The target was the ORF6C domain-containing protein from Paenibacillus.

Target sequence: MSSQVVPQDRESLLILIQKKDEQIDSLQKRVICPRKYQDNLQAKGKNHIGKWATLAGESGYTVNRRRAITRMWGDYKKHFGGLRSYRDTLEIHYEDALHWIDAWSMPSYLMDTPTLE

Starting minibinder sequence: SRREARRLRREAFRLARELSAILKVVEAIKEKYGLGSLDDLLFMLQHEAEELAYELERKPDMSAEELREMRRKIRERKREARQVLREVRRKIRQ

Modelled complex:
Amino acid sequence: MSSQVVPQDRESLLILIQKKDEQIDSLQKRVICPRKYQDNLQAKGKNHIGKWATLAGESGYTVNRRRAITRMWGDYKKHFGGLRSYRDTLEIHYEDALHWIDAWSMPSYLMDTPTLE
Amino acid sequence: SRREARRLRREAFRLARELSAILKVVEAIKEKYGLGSLDDLLFMLQHEAEELAYELERKPDMSAEELREMRRKIRERKREARQVLREVRRKIRQ
């Protein structure tokens, strides 16, 4: 009894396929972005800070890019559920992450006037 | 060489742990004495320390050259963290 394969009927095979599909889906939801996507997120963030720095410069202000990018990633990590690093972004969230970076607004205190006059 | 890379990697991890420890001391003093003006600077240093540690953890194949650069970055951050610690200690004496 326990050593013999029970003949599989159609219903049992469909249930097994469904369970395998659910396992695959669950694993895919936990996959972090591949290295290339992580690098793209980093470049996206740097470029976004650069756009803000350019805007600030047009008004005579200087952006501390190091502080700005750090604040952005802090907000980012909080938004996506308290990530340890943006590199832990789930692949399923990648497009949302790109849009979030585009929508991030630099707080005014990061557009300080470091120029002594 | 691979032996040099392994040595450099152990040193980089040690330095990263030391950096983290300094920042934890700074954070504890800042919290105890309500030094909110340092929140943004401490947040920045903590973020950078974590990113360096993350890179070491997630890239076991780093070359000796890459590890020398990591060591340089961590040492620079340690210097900055020590400067912040001095600033914090100065403020609590005022």
């Amino acid at each position: 009894m326990s050593s013999q394969v029970v003949p599989q009927d159609r219903e049992s095979l469909l249930i097994l396929i469904q369970k395998k599909d659910e396992q695959i889906d669950s694993l895919q939801k936990r996959v972090i972005c591949p290295r290339k996507y992580q690098d793209n997120l980093q470049a996206k963030g740097k470029n976004h800070i650069g756009k803000w720095a350019t805007l600030a410069g047009e008004s005579g202000y200087t952006v501390n890019r190091r502080r700005a990018i750090t604040r952005m990633w802090g907000d980012y990590k909080k938004h996506f559920g308290g990530l340890r690093s943006y590199r832990d972004t789930l692949e399923i969230h990648y497009e949302d992450a790109l849009h979030w970076i585009d929508a991030w607004s630099m707080p005014s205190y990061l557009m300080d006037t470091p120029t002594l006059e | 060489s691979r032996r040099e890379a392994r040595r450099l990697r152990r040193e980089a991890f040690r330095l990263a742990r030391e950096l983290s420890a300094i920042l934890k001391v700074v954070e504890a003093i800042k919290e105890k004495y309500g030094l909110g003006s340092l929140d943004d600077l401490l947040f920045m240093l903590q973020h950078e320390a974590e990113e360096l540690a993350y890179e070491l953890e997630r890239k076991p194949d780093m070359s000796a050259e890459e590890l020398r650069e990591m060591r340089r970055k961590i040492r620079e951050r340690k210097r900055e963290a020590r400067q912040v610690l001095r600033e914090v200690r100065r403020k609590i004496r005022q």

All structures described here were computed rather than measured, and each change in binding reflects how a structure prediction model rated that variant's interface.

The first variant carried L45→M in binder helix 2, where the leucine only grazed target R66. It came out behind the starting design in the prediction, so that design remained the reference. The variant could not be placed reliably on the target, a result that so marginal a contact did not explain.

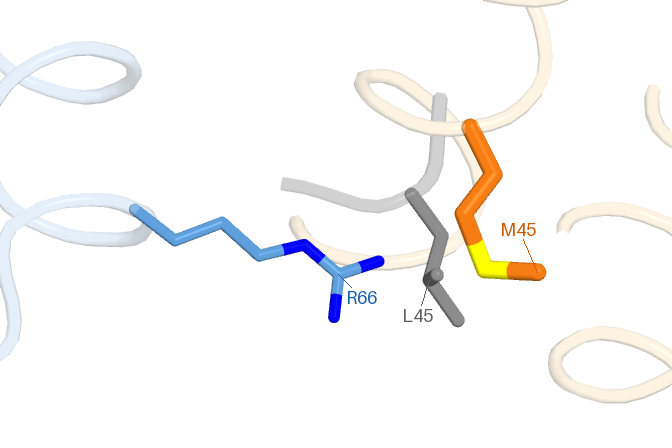
Binder edit L45→M, laid onto the reference pose, with the old side chain in gray, the new one in orange and target R66 in blue. Only one of the repeated predictions is pictured each time, with dashes for its possible hydrogen bonds; a bond that most other predictions lack is treated as absent in the text.

F43→H and M44→Y altered neighbors on helix 2: binder F43 lay against target T70, R71 and G74, and binder M44 against target R66, R67 and T70. The modelled interface deteriorated sharply, and no dependable pose emerged. A rigid tyrosine may have fitted poorly where flexible methionine had followed the arginine side chains, although the histidine could also have contributed.

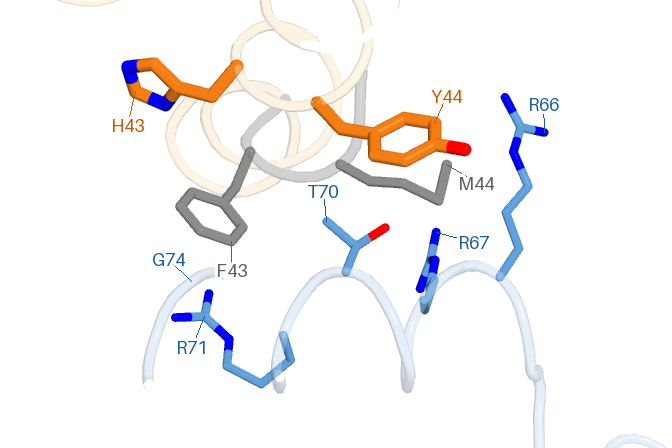
F43→H and M44→Y on the reference pose, with target R66, R67, T70, R71 and G74.

Y54→E was combined with E80→L. Binder Y54 rested on target R84, S85, R87 and D88 and hydrogen-bonded to the last of these, while binder E80, on helix 3, formed a salt bridge with target R66. The calculation strongly disfavored the pair. Its binding mode was uncertain, plausibly because a broad aromatic contact and a charge pair had been removed together.

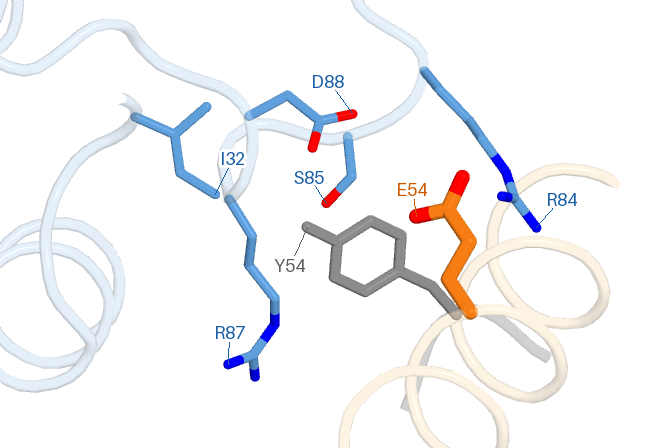
Y54→E overlaid on the reference, near target I32, R84, S85, R87 and D88.

Another variant joined Y54→E, at that same patch, to D40→P, which replaced a binder aspartate salt-bridged to target R67 and R71. Computed binding fell steeply, leaving no trustworthy contacts to inspect. Proline has neither a charge nor a backbone hydrogen-bond donor, so it may have disturbed helix 2 and compounded the loss of the tyrosine.

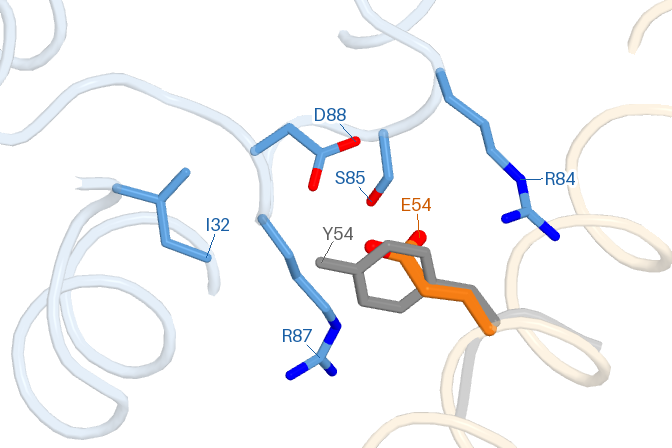
Y54→E from this variant on the reference pose, beside target R84, S85, R87 and D88.

M44→K and E80→L changed two binder partners of target R66: the methionine, which also touched target R67 and T70, and the salt-bridging glutamate. This variant finished far behind in the prediction and had no well-defined placement. Adding a positive charge while removing a negative one probably suited this arginine-rich surface poorly.

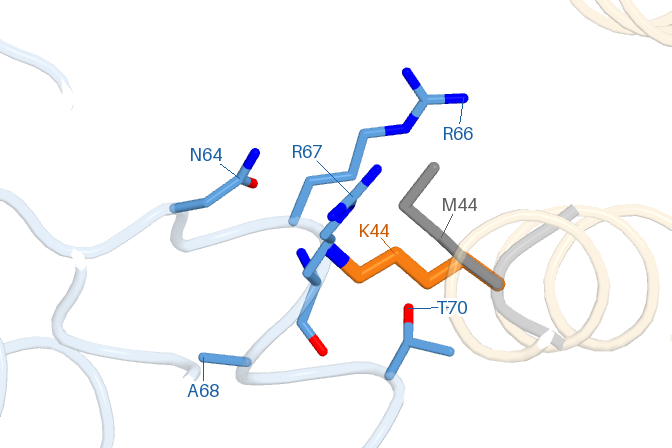
M44→K superimposed on the reference, among target N64, R66, R67, A68 and T70.

M44→Q and L45→H put polar side chains where the binder's methionine met target R66, R67 and T70 and its leucine brushed R66. The modelled interface was much poorer, and the binder's position was unresolved. Glutamine is close to methionine in length, which suggested a need for nonpolar character, though its effect could not be separated from the histidine's.

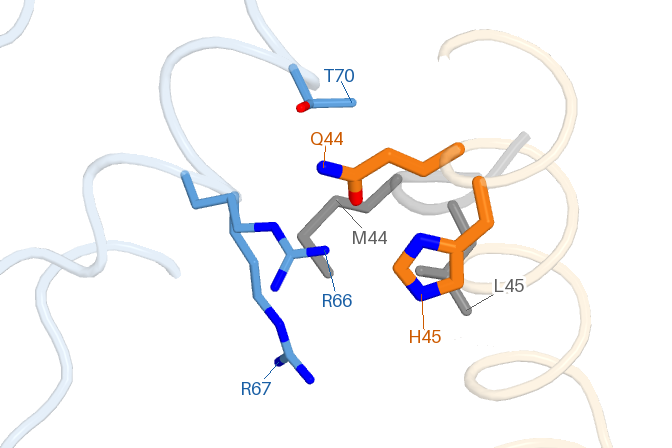
M44→Q and L45→H on the reference pose, with target R66, R67 and T70.

G36→Y, in a binder loop without persistent target contact, was paired with F43→L, where the ring lay against target T70, R71 and G74. Computed binding went up, and the variant became the reference. Y36 made no lasting contact either, and L43 only skimmed target T70, so the new residues' contacts did not explain the gain. The binder may have settled differently, since its Y54 now engaged only target R87, and its D40 and R58 had lost their salt bridges.

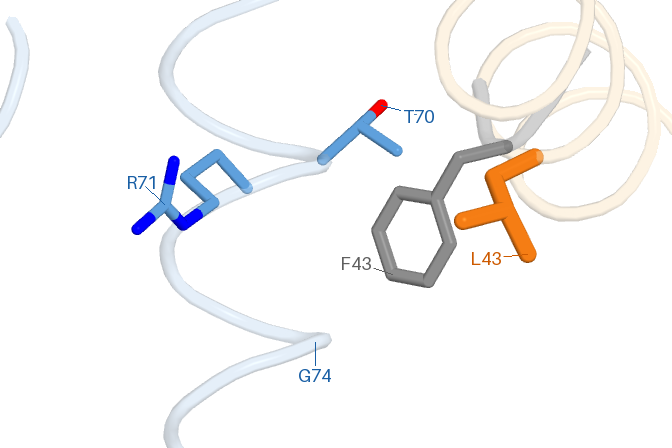
F43→L beside target T70, R71 and G74.

On this background, Y54→Q and R58→E replaced the binder tyrosine that lay against and hydrogen-bonded to target R87, and an arginine at the edge of target R35. The pair was heavily disfavored by the calculation and yielded no credible pose. Glutamate might have been expected to suit R35, so loss of the aromatic ring was the likelier cause, though it was not isolated.

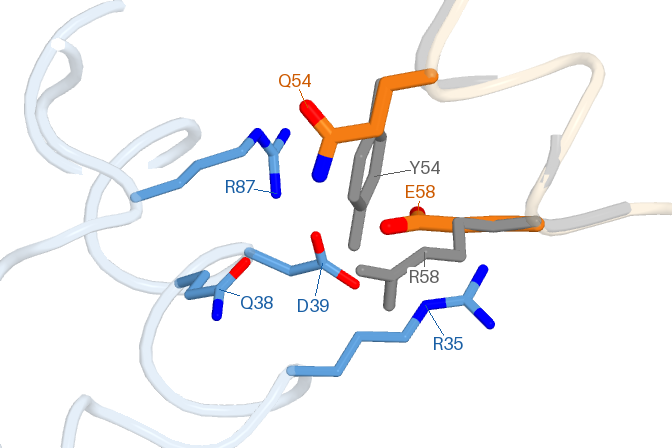
Y54→Q and R58→E laid onto the reference, with target R35, Q38, D39 and R87.

L43→A trimmed a binder residue in light contact with target T70, while Y54→M replaced the partner of target R87. A large drop in computed binding followed, with no reliable arrangement of the complex. Methionine is hydrophobic but lacks a flat ring and a hydroxyl, either of which may have mattered; the alanine could have added to the loss.

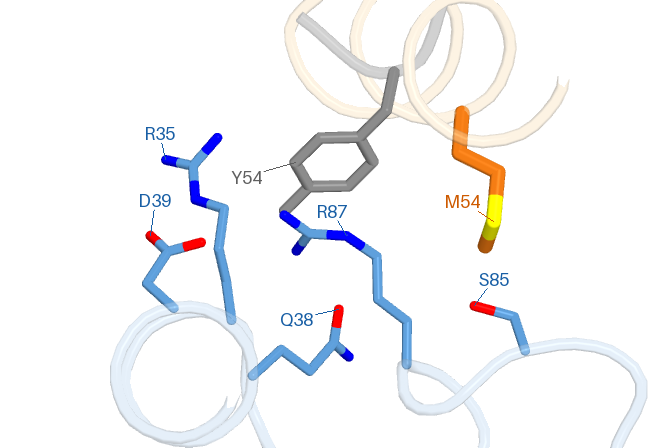
Y54→M with target R35, Q38, D39, S85 and R87.

In D40→Q with Y54→F, the binder aspartate had only fleeting contact with target R67 and Y109, whereas the tyrosine was hydrogen-bonded to target R87. The prediction put this variant far behind and could not settle its pose. Because phenylalanine retains the ring, the result pointed to the missing hydroxyl, the missing charge at position 40, or both.

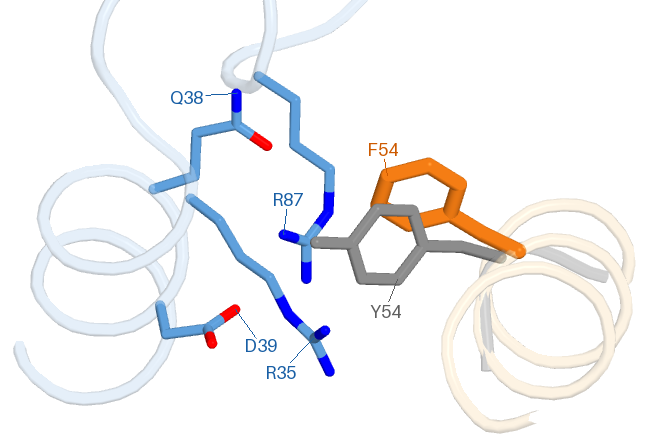
Y54→F on the reference pose, near target R35, Q38, D39 and R87.

The single edit R58→F replaced the binder arginine that just reached target R35. The modelled interface improved, and F58 was carried forward in the new reference. Its ring lay against target R35, and binder Y54 gained packing against target R35 and D39. The edit probably relieved repulsion between two arginines while offering the target's arginine a flat surface to rest on.

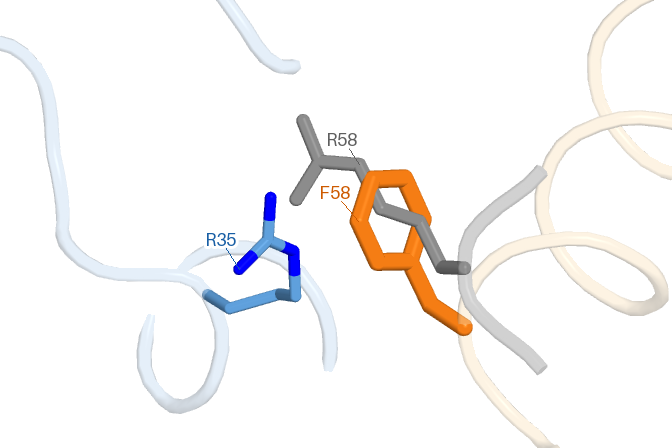
R58→F next to target R35.

L38→E, in a binder loop, and K73→E, on helix 3, changed two residues that made no consistent contact with the target. The calculation favored the variant, which became the reference with both edits. Neither glutamate engaged the target steadily, but binder D40 regained a salt bridge with target R67. A more negative binder may have better complemented the positively charged site, although neither edit could be credited alone.

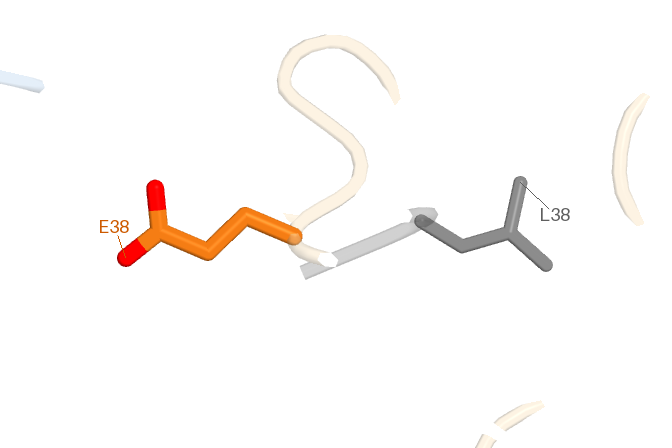
L38→E with the earlier binder laid onto the new pose and no target residue close enough to draw.

R77→Y and E80→D both lay on binder helix 3, where R77 sat near the like charge of target R66 and E80 formed a salt bridge with it. Computed binding went down markedly, and the new contacts could not be assigned with confidence. Any relief of repulsion may have been outweighed by aspartate's shorter reach or tyrosine's bulk.

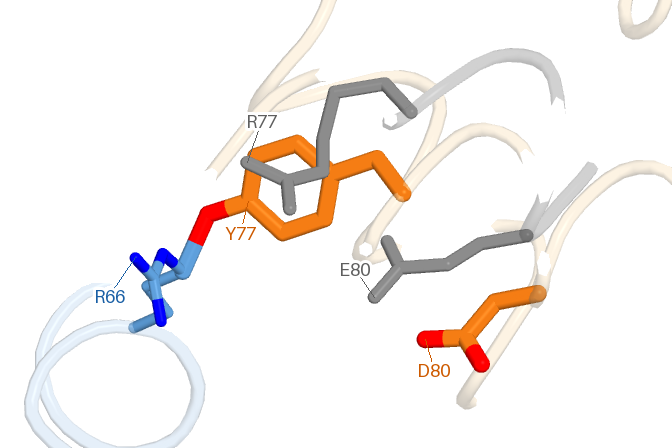
R77→Y and E80→D near target R66.

D40→E lengthened the binder's salt-bridge partner for target R67. It came with Y54→W, at a tyrosine that now lay against target R35 and R87 and hydrogen-bonded to target D39 and R87. The variant came out behind in the prediction. E40 kept the salt bridge and added packing against R67, whereas W54 retained only the packing against R87. The lost hydrogen bonds and R35 contact therefore seemed the likelier cause.

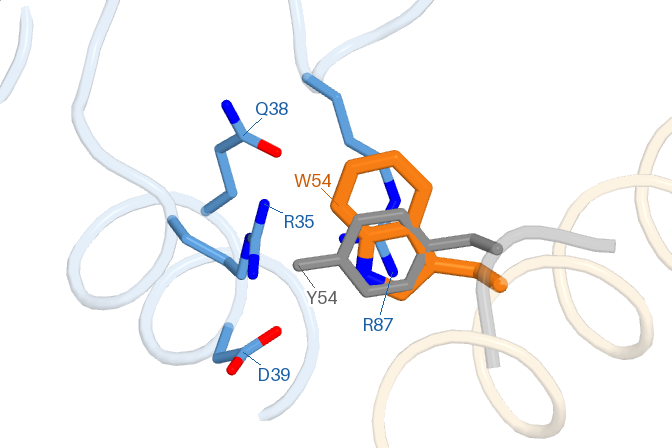
Y54→W among target R35, Q38, D39 and R87.

Y54→F removed the hydroxyl from the binder's partner for target R35, D39 and R87, while R77→K kept a positive charge near target R66. The modelled interface deteriorated severely, with no secure pose. This second setback with phenylalanine, alongside a different companion edit, strengthened the inference that the tyrosine's hydrogen bonds mattered.

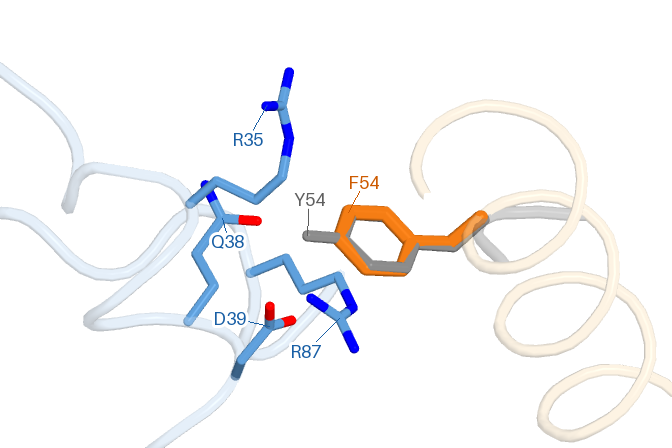
Y54→F from this variant overlaid on the reference, with target R35, Q38, D39 and R87.

E51→R was introduced with K59→R. Binder E51 hydrogen-bonded to target Q42 and Y86, lay against Y86 and formed a salt bridge with target R87; binder K59, in a loop, scarcely reached Q42. The calculation disfavored the variant by a wide margin and gave no convincing placement. Reversing the charge at position 51 probably broke this polar network and set one arginine against another.

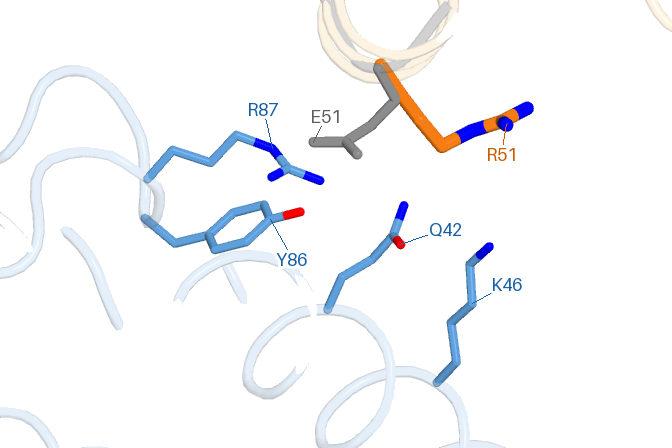
E51→R on the reference pose, with target Q42, K46, Y86 and R87.

K59→M and E80→Y replaced the binder lysine that grazed target Q42 and the glutamate paired with target R66. Computed binding dropped far below that of the reference, and the pose was indeterminate. Loss of the salt bridge was a plausible reason, consistent with the other edits to E80, although none was made alone.

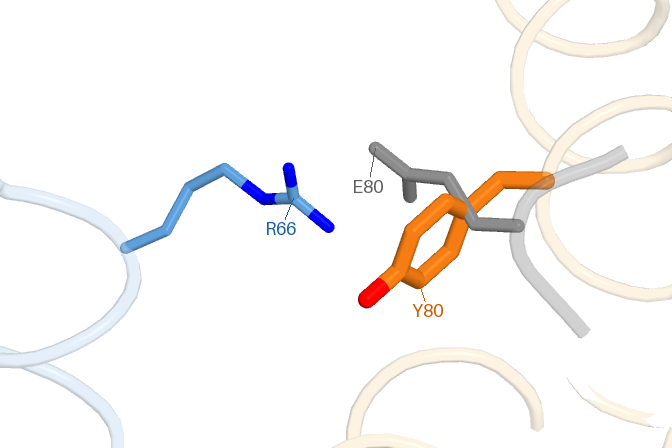
E80→Y superimposed on the reference beside target R66.

M44→E, made on its own, placed an acid where the binder methionine lay across target R66, R67 and T70. It fell far behind in the prediction. The glutamate still touched all three residues, so contacts alone did not explain the loss. The position probably needed a nonpolar group against the threonine and the arginines' hydrocarbon stems, where stripping water from a carboxylate would be costly.

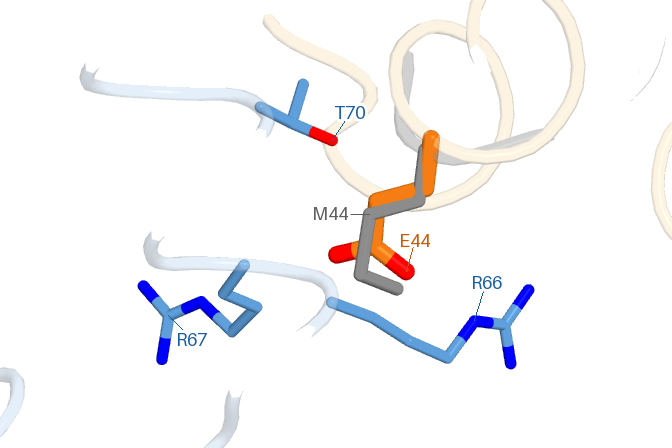
M44→E against target R66, R67 and T70.

The best design overall carried G36→Y, L38→E, F43→L, R58→F and K73→E. It came out far ahead of the starting design in the prediction, with a confidently modelled interface.

Final sequence: SRREARRLRREAFRLARELSAILKVVEAIKEKYGLYSEDDLLLMLQHEAEELAYELEFKPDMSAEELREMRREIRERKREARQVLREVRRKIRQ

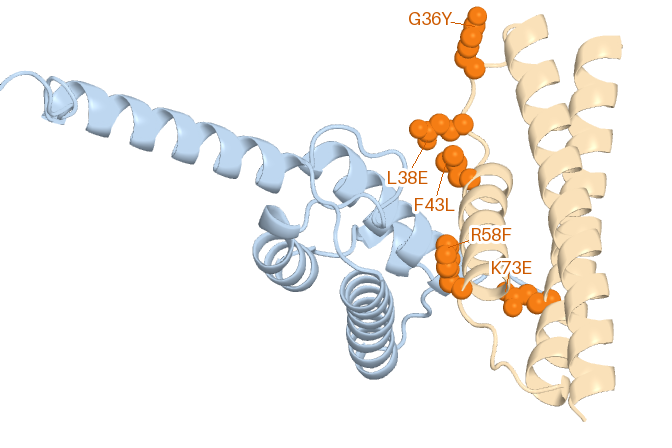
The whole final complex, with the target in pale blue, the binder in pale orange and the side chains that differ from the start as orange spheres.

The predictions favored a binder that met this arginine-rich target with both acids and uncharged packing surfaces, mostly along helix 2. Binder D40 paired with target R67, binder E48 and E80 with target R66, and binder E51 with target R87 while also hydrogen-bonding to Q42 and Y86. Packing came from a flexible, nonpolar methionine at binder position 44, from H47 against target W73, and from an aromatic ring at 58 against target R35. At binder position 54, the favored designs all kept tyrosine, which ultimately combined packing with hydrogen bonds to target D39 and R87.

The calculation disfavored variants with polar or charged replacements for binder M44, a positive charge at 51, or any tested substitution of L45, Y54 or E80, though most of this evidence came from paired edits. Added negative charge was favored away from the direct contacts but not at position 44, so a nearby target arginine was not in itself sufficient reason to introduce an acid.